# Fitting a minibinder to the strands and helix of a HicB-like antitoxin

The binder covers a surface where the target's β-strands run alongside a helix, mixing exposed backbone groups, hydrophobic side chains and charged residues. The target is a HicB-like antitoxin domain-containing protein, and the binder is a 91-residue minibinder that meets it with helices 1 and 4.

Target sequence: MVAVKITATMSRDGRFWLVHVPEIDQYTQGRNLKEAAEMARDLTATWLDIPLDQVDLVGTTIELPAPVRVHLDNAEEQRRVAEQANRVAARESRAAVADLRAAGLTVRDIGAAIGLSHQRVQQLLTSEIGGASSR

Starting binder: SLSTNQVIIPVLNIGKELAREGRPEEFGREAIEFVERVAPGSPELKEFAELLAKQPTDNLGELWYELKRVLRIAHYKGEDPLQVLIDFLKQ

Predicted starting complex, target first:
Amino acid sequence: MVAVKITATMSRDGRFWLVHVPEIDQYTQGRNLKEAAEMARDLTATWLDIPLDQVDLVGTTIELPAPVRVHLDNAEEQRRVAEQANRVAARESRAAVADLRAAGLTVRDIGAAIGLSHQRVQQLLTSEIGGASSR
Amino acid sequence: SLSTNQVIIPVLNIGKELAREGRPEEFGREAIEFVERVAPGSPELKEFAELLAKQPTDNLGELWYELKRVLRIAHYKGEDPLQVLIDFLKQ
């Protein structure tokens, strides 16, 4: 028994999910994503006049509205920019602390001068900084 | 060479597409013209298209959803999908 393999592209259309099955170039709909997937298989079985158990849905794609996709892309770009800005700020803070140390200031005086705790100043002076990444 | 379902399904899709385009009132004409073009020798498909053309056009999305469910059930049960749809529309 050879299963017919289909994919489904789903997009929001009012209160329904519009479903496209490219393999047969036909459309159906469901009230939620689970029903939409069931309807994609049912549509294909009906279109080809084959039993439902011969239809294998092997992938789905959910299409977001363009404004939503733009917002999500912009948010990701801003997270990347923020990560880079944080790396640059940490590098410059280490350089500033190192320069003041070389000028003879104590850790306490460095903290007072640039508005950091002495603990933070000590962290910046020890070379263990700059390896941690968050996302 | 088109099967009955291969006429029914595109007819239902016409209604959905016209509703999305803001032209639902054209559904009846377009459905009848499509069936006449692709299945001119089927009085049952002509009756189906005429029944569809009588449906209110203010909620074609709900009509499309219900008709697809009826078609799905008829297929699962091995019933004549066209006759089941005709009977449903006459209710």
């Amino acid at each position: 028994m050879v299963a017919v393999k289909i994919t489904a592209t789903m997009s929001r259309d009012g209160r329904f999910w519009l479903v496209h099955v490219p393999e047969i170039d036909q459309y159906t709909q469901g009230r939620n994503l689970k029903e939409a997937a069931e309807m994609a298989r049912d549509l294909t079985a009906t279109w080809l006049d084959i039993p439902l158990d011969q239809v294998d849905l092997v992938g789905t794609t959910i299409e977001l509205p363009a404004p939503v996709r733009v917002h999500l892309d912009n948010a990701e770009e801003q997270r990347r920019v923020a990560e880079q800005a944080n790396r640059v700020a940490a590098r410059e803070s280490r350089a500033a602390v190192a320069d003041l140390r070389a000028a003879g200031l104590t850790v306490r005086d460095i903290g007072a001068a640039i508005g950091l705790s002495h603990q933070r100043v000590q962290q910046l002076l020890t070379s263990e900084i700059g390896g941690a990444s968050s996302r | 060479s088109l099967s009955t379902n291969q006429v029914i399904i595109p007819v239902l899709n016409i209604g959905k597409e016209l509703a999305r385009e803001g032209r639902p009132e054209e559904f009846g004409r377009e459905a009848i013209e499509f069936v006449e073009r692709v299945a001119p020798g089927s009085p049952e498909l002509k009756e189906f298209a005429e029944l569809l053309a009588k449906q209110p056009t203010d909620n074609l999305g709900e009509l499309w959803y219900e008709l697809k469910r009826v078609l799905r059930i008829a297929h699962y049960k091995g019933e004549d999908p066209l006759q089941v749809l005709i009977d449903f529309l006459k209710q």

All structures and outcomes here are model predictions, not experimental measurements. Each design makes one change to the binder and is compared with the running best.

## 1. K16I

With K16I, predicted affinity rises. In helix 1, the binder's K16 forms a salt bridge with target D13, whereas isoleucine only grazes target D13, L18 and Q29. Binder Y65 also stops packing against target Q29, so the contacts don't readily explain the gain. K16I is carried forward.

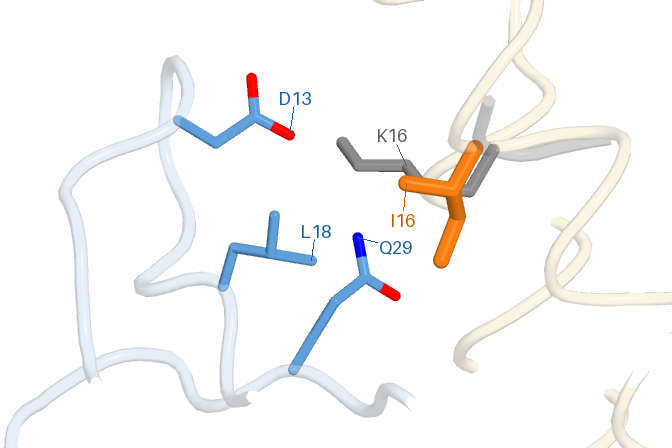
K16I beside target D13, L18 and Q29, with the old side chain gray, the new one orange and target residues blue. Throughout, dashed lines are the polar contacts of just the one model drawn; some don't hold up in repeat predictions, and the text doesn't count them.

## 2. Y65S

Y65S makes the modelled interface deteriorate sharply. From helix 4, the tyrosine rests against target F16, R31 and E35 and hydrogen-bonds to the last two. Serine keeps a hydroxyl but is probably too short to do either job, although this variant has no reliable pose to inspect.

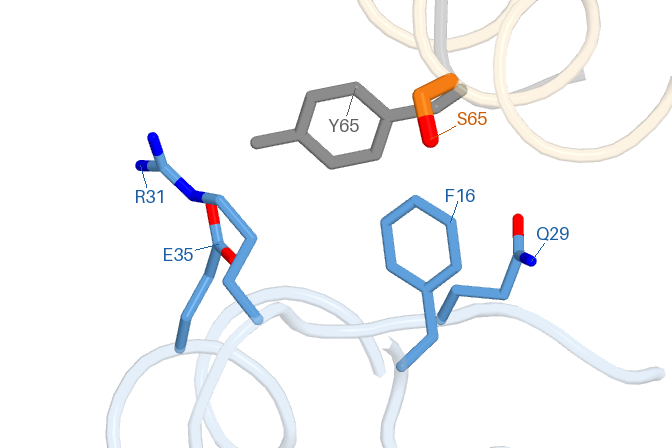
Y65S laid onto the earlier design's pose, with target F16, Q29, R31 and E35.

## 3. N5G

N5G is expected to hurt. Early in helix 1, the asparagine packs against target T46 and hydrogen-bonds to its backbone. The variant's placement is uncertain, but glycine has no side chain for either contact and may also loosen the helix.

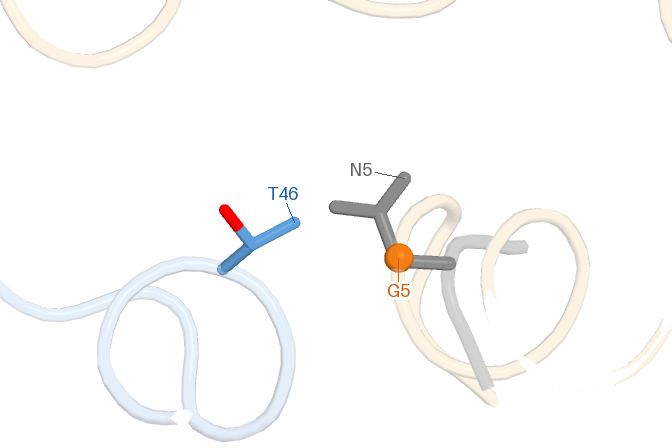
N5G next to target T46.

## 4. I9Y

Predicted affinity falls with I9Y. This helix 1 isoleucine sits among target Q26, L43, T46 and W47, a largely hydrophobic patch. A long aromatic side chain with a polar tip may not fit there, though the binding geometry is too uncertain to show a clash.

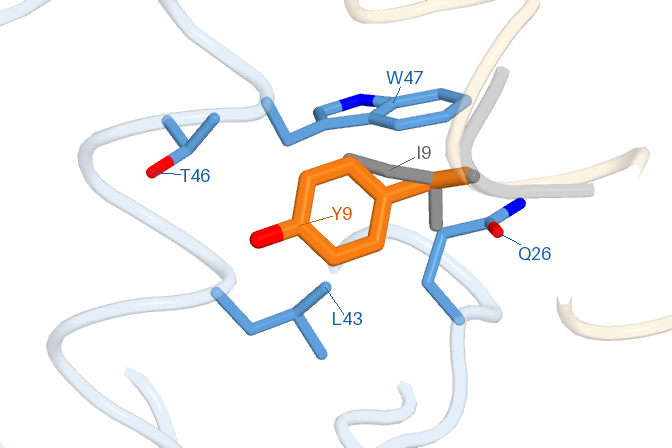
I9Y among target Q26, L43, T46 and W47.

## 5. Y65R

Y65R is expected to hurt badly. Arginine could in principle pair with target E35, but it gives up the ring lying against target F16 and brings positive charge near target R31. With no dependable pose, both are only plausible causes.

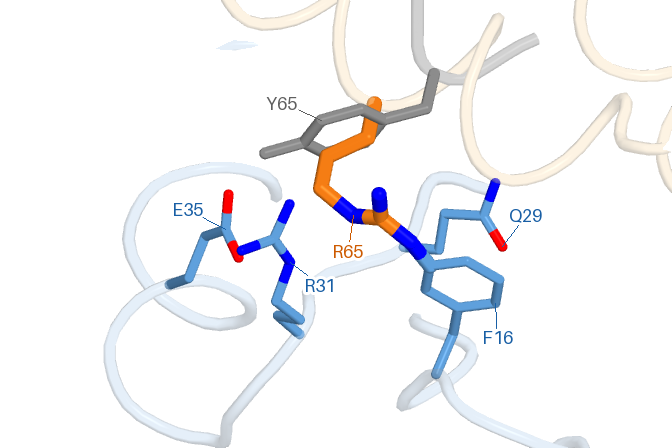
Y65R with target F16, Q29, R31 and E35.

## 6. Q6V

With Q6V, predicted affinity falls steeply. The helix 1 glutamine lies against target W47 and hydrogen-bonds to its backbone. The new contacts are unresolved, but valine's side chain cannot make that bond, and its β-branching tends to suit helices poorly.

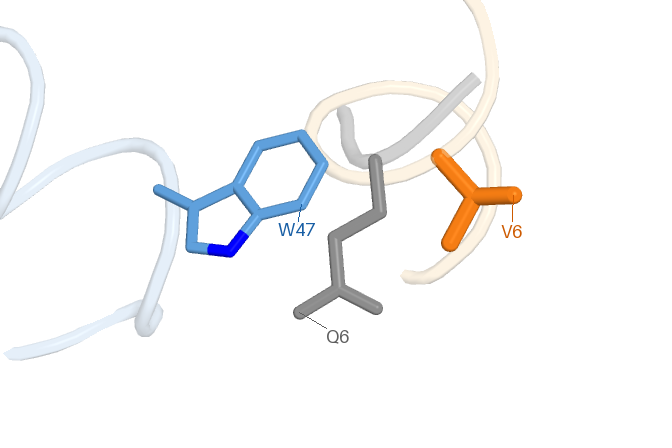
Q6V beside target W47.

## 7. I9M

The modelled interface deteriorates with I9M. Methionine keeps isoleucine's contacts with target L43, T46 and W47 but loses Q26. Elsewhere, binder Y65 regains packing with target Q29 and drops its hydrogen bond to target R31. Being hydrophobic seems insufficient here, perhaps because a flexible chain fills the site less snugly than a branched one.

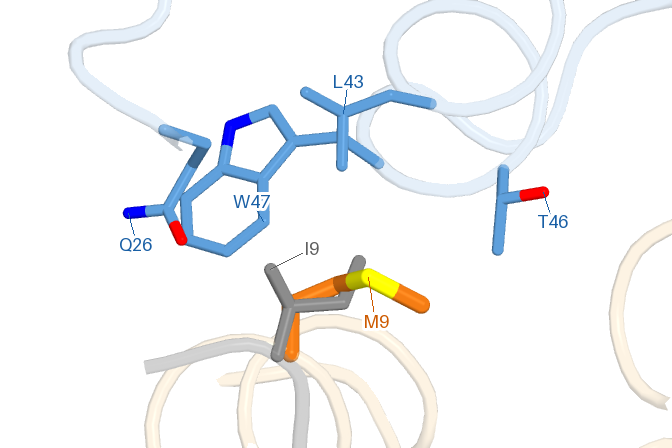
I9M surrounded by target Q26, L43, T46 and W47.

## 8. Q6L

Q6L is expected to hurt, though less than Q6V. Leucine is more comfortable in a helix than valine, which may soften the loss, but it also cannot replace glutamine's hydrogen bond to the backbone of target W47. Where it settles is unclear.

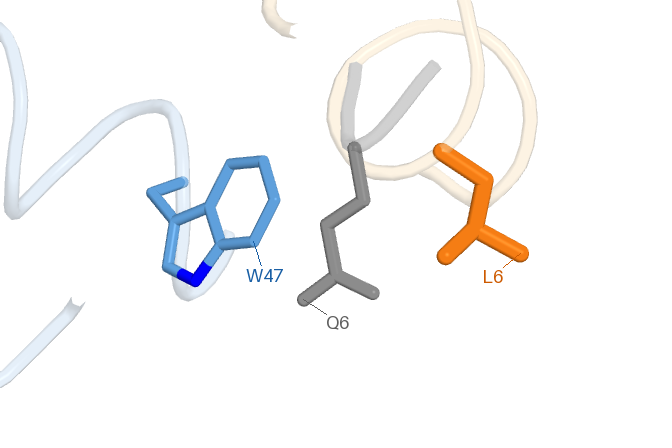
Q6L next to target W47.

## 9. N13A

N13A leaves predicted affinity about level. The helix 1 asparagine hydrogen-bonds to target Q26 and touches target Y27, while alanine makes no lasting contact. Either those interactions contribute little or alanine's preference for helices offsets their loss. The running best keeps N13.

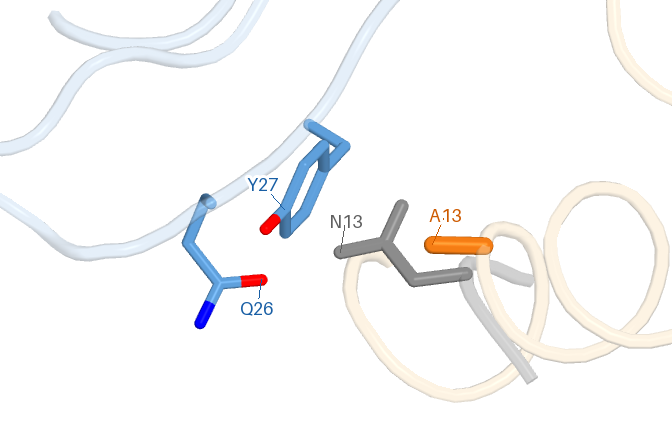
N13A near target Q26 and Y27.

## 10. Y65K

Predicted affinity falls a long way with Y65K. Like arginine, lysine offers a potential partner for target E35 but no aromatic face for target F16 and R31. No trustworthy pose emerges, and the result suggests that charge cannot substitute for tyrosine's packing and hydrogen bonds.

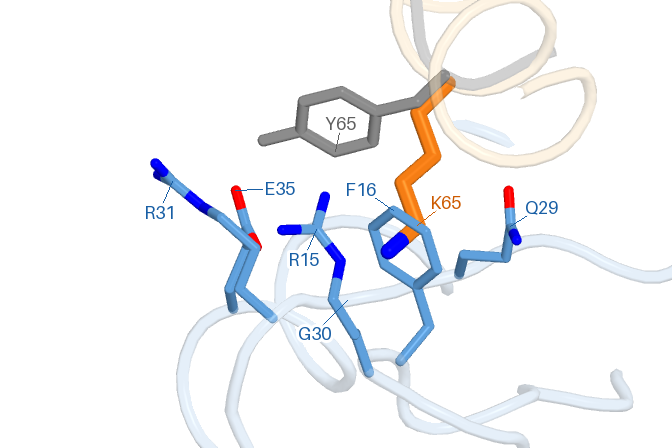
Y65K overlaid on the earlier design's pose, with target R15, F16, Q29, G30, R31 and E35.

## 11. I9V

I9V makes the modelled interface deteriorate. Valine retains isoleucine's branching but is a carbon smaller, so it may underfill the space between target Q26, L43, T46 and W47. Its own contacts cannot be read reliably in this design.

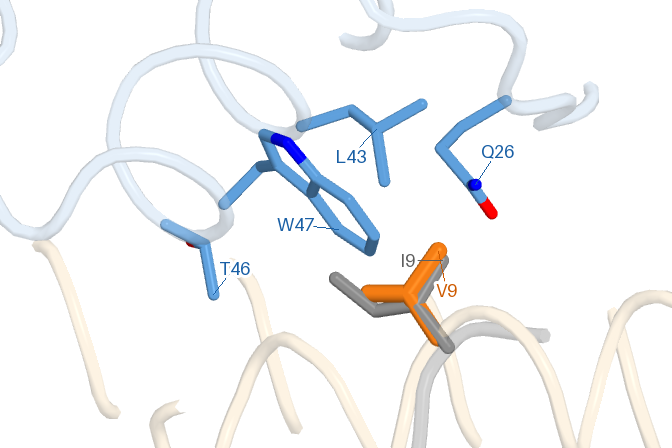
I9V with target Q26, L43, T46 and W47.

## 12. Q6W

With Q6W, predicted affinity falls. Tryptophan offers ample surface for target W47, but its rigid ring probably cannot reproduce glutamine's hydrogen bond to that residue's backbone. The pose is uncertain, although losing this bond would fit all three replacements.

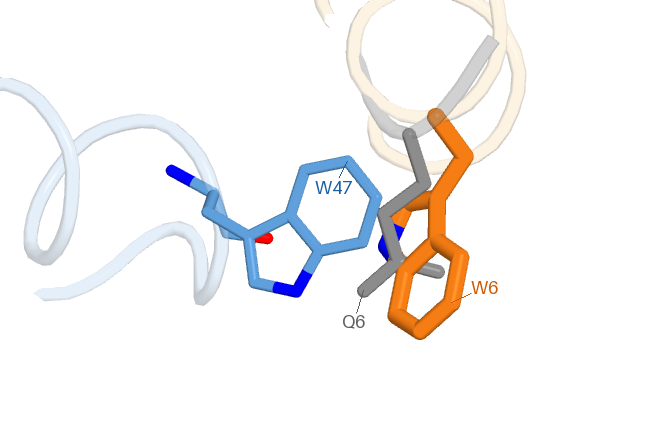
Q6W alongside target W47.

## 13. N13Q

The modelled interface is about as good with N13Q as without it. Glutamine still touches target Y27 but loses the hydrogen bond to target Q26, and binder R20 comes away from target L18. As with alanine, the bond to Q26 looks dispensable. The change is not kept.

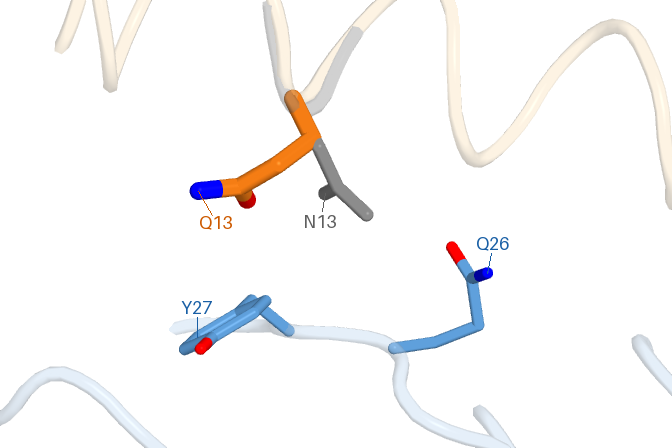
N13Q beside target Q26 and Y27.

## 14. Y65N

Y65N is expected to hurt severely. Asparagine can form hydrogen bonds, but probably cannot span target F16, R31 and E35 as tyrosine does. Like the other replacements here, it lacks an aromatic ring and leaves the binder without a well-defined placement.

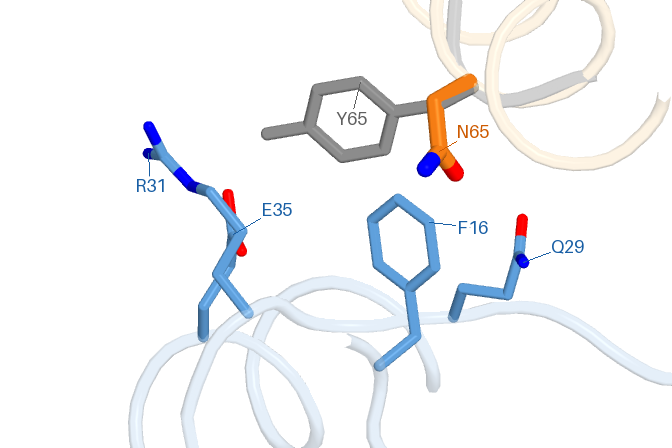
Y65N placed on the earlier design's pose, with target F16, Q29, R31 and E35.

## 15. W64I

With W64I, the modelled interface improves greatly. The helix 4 tryptophan covers target Y27, T28 and Q29, while isoleucine merely brushes Q29. Around it, however, binder I16 gains packing with target Y27, and binder E62 forms a salt bridge with target R31. Binder Y65 picks up target Q29 while losing its hydrogen bond to R31.

One reading is that the bulky ring keeps its neighbors from settling against the strand. W64I joins K16I in the running best.

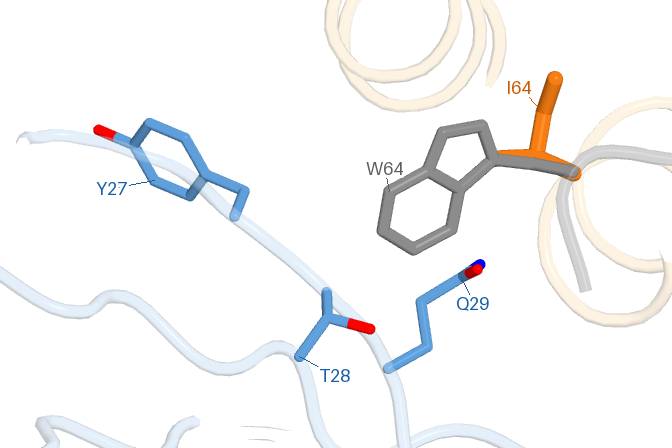
W64I facing target Y27, T28 and Q29.

## 16. I9V

On the new running best, I9V again makes predicted affinity fall. This time the contacts are readable: valine reaches target Q26, L43 and W47 but loses isoleucine's contact with T46. That supports the idea that it is too small for the site.

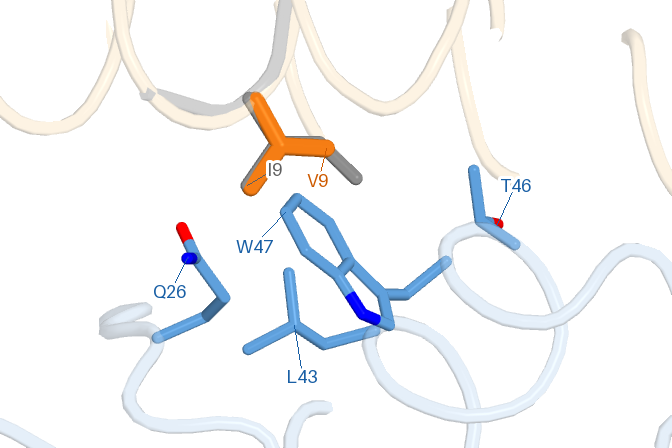
I9V amid target Q26, L43, T46 and W47.

## 17. K68F

K68F is expected to help substantially. The helix 4 lysine hydrogen-bonds to the backbone of target Y27 and touches target T28. Phenylalanine keeps T28 and reaches M39 and L43 on the target's helix, so burying these nonpolar side chains probably drives the gain.

Nearby, binder N13 switches its hydrogen bond from target Q26 to the Y27 backbone, possibly standing in for the lysine. Binder I16 and R72 gain packing with target L18 and M39, respectively, while binder G61 loses its backbone hydrogen bond to target Q29. K68F is carried forward.

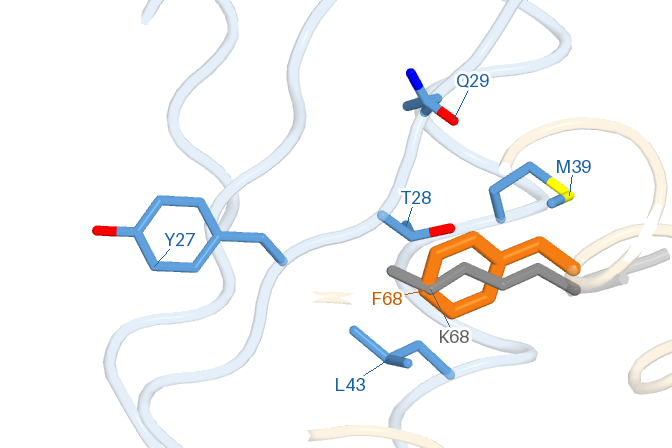
K68F with target Y27, T28, Q29, M39 and L43.

## 18. I9N

With I9N, the modelled interface deteriorates. Asparagine hydrogen-bonds to target Q26 and the Y27 backbone and still touches target L43 and W47, but loses isoleucine's packing with Q26 and T46.

Binder P10, Y65 and F68 gain contacts with target Q26, G30 and Q29, respectively. Meanwhile, binder I16 leaves target Y27 and T28, and binder L71 leaves target T46. The new bonds apparently don't repay the lost packing and the cost of burying an amide.

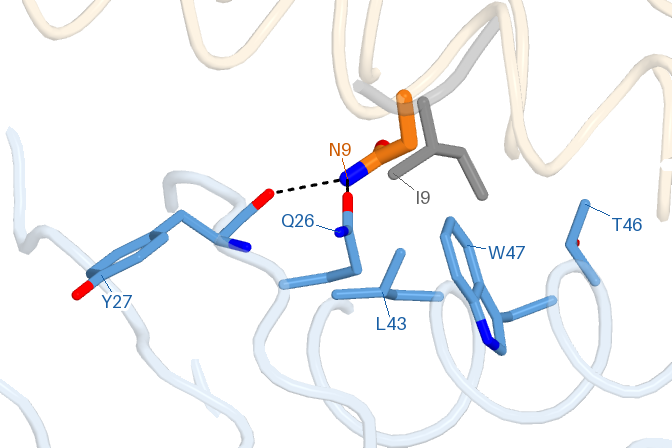
N9 replacing I9 near target Q26, Y27, L43, T46 and W47.

## The overall best and what this target wants

The best design combines K16I, W64I and K68F. Its predicted affinity is far above that of the start, and its interface is modelled with confidence.

Final binder: SLSTNQVIIPVLNIGIELAREGRPEEFGREAIEFVERVAPGSPELKEFAELLAKQPTDNLGELIYELFRVLRIAHYKGEDPLQVLIDFLKQ

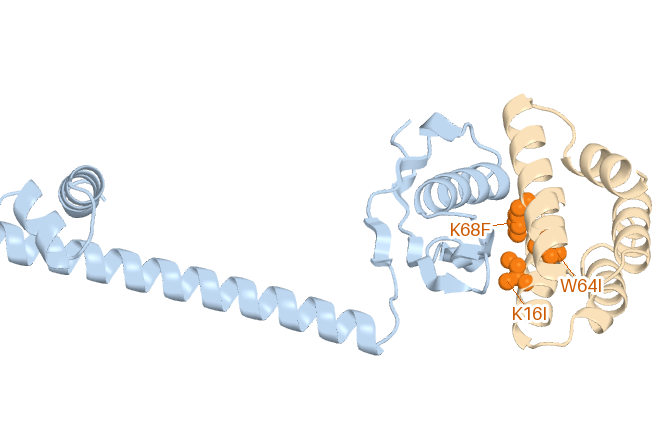
The whole final complex, with the target pale blue, the binder pale orange and side chains that differ from the start as orange spheres.

On binder helix 1, the predictions favor the amides N5 and Q6, which hydrogen-bond to the backbone of target T46 and W47. They favor isoleucine at position 9 over every smaller, larger, more flexible or polar replacement tried. Position 16 does better with isoleucine than lysine, ending up against target L18, Y27, T28 and Q29. Position 13 tolerates alanine and glutamine, although neither is tested alongside F68.

On binder helix 4, they favor tyrosine at 65 against target F16, R31 and E35, phenylalanine at 68 against target M39 and L43, and a compact isoleucine at 64. Binder E62 and R72 add salt bridges, and binder L71 and H75 pack against target T46, but no change tests their importance.

The predictions argue against removing the amides at binder positions 5 and 6, reshaping position 9, keeping tryptophan at 64 or lysine at 68, and trading the ring at 65 for a small polar or positively charged side chain.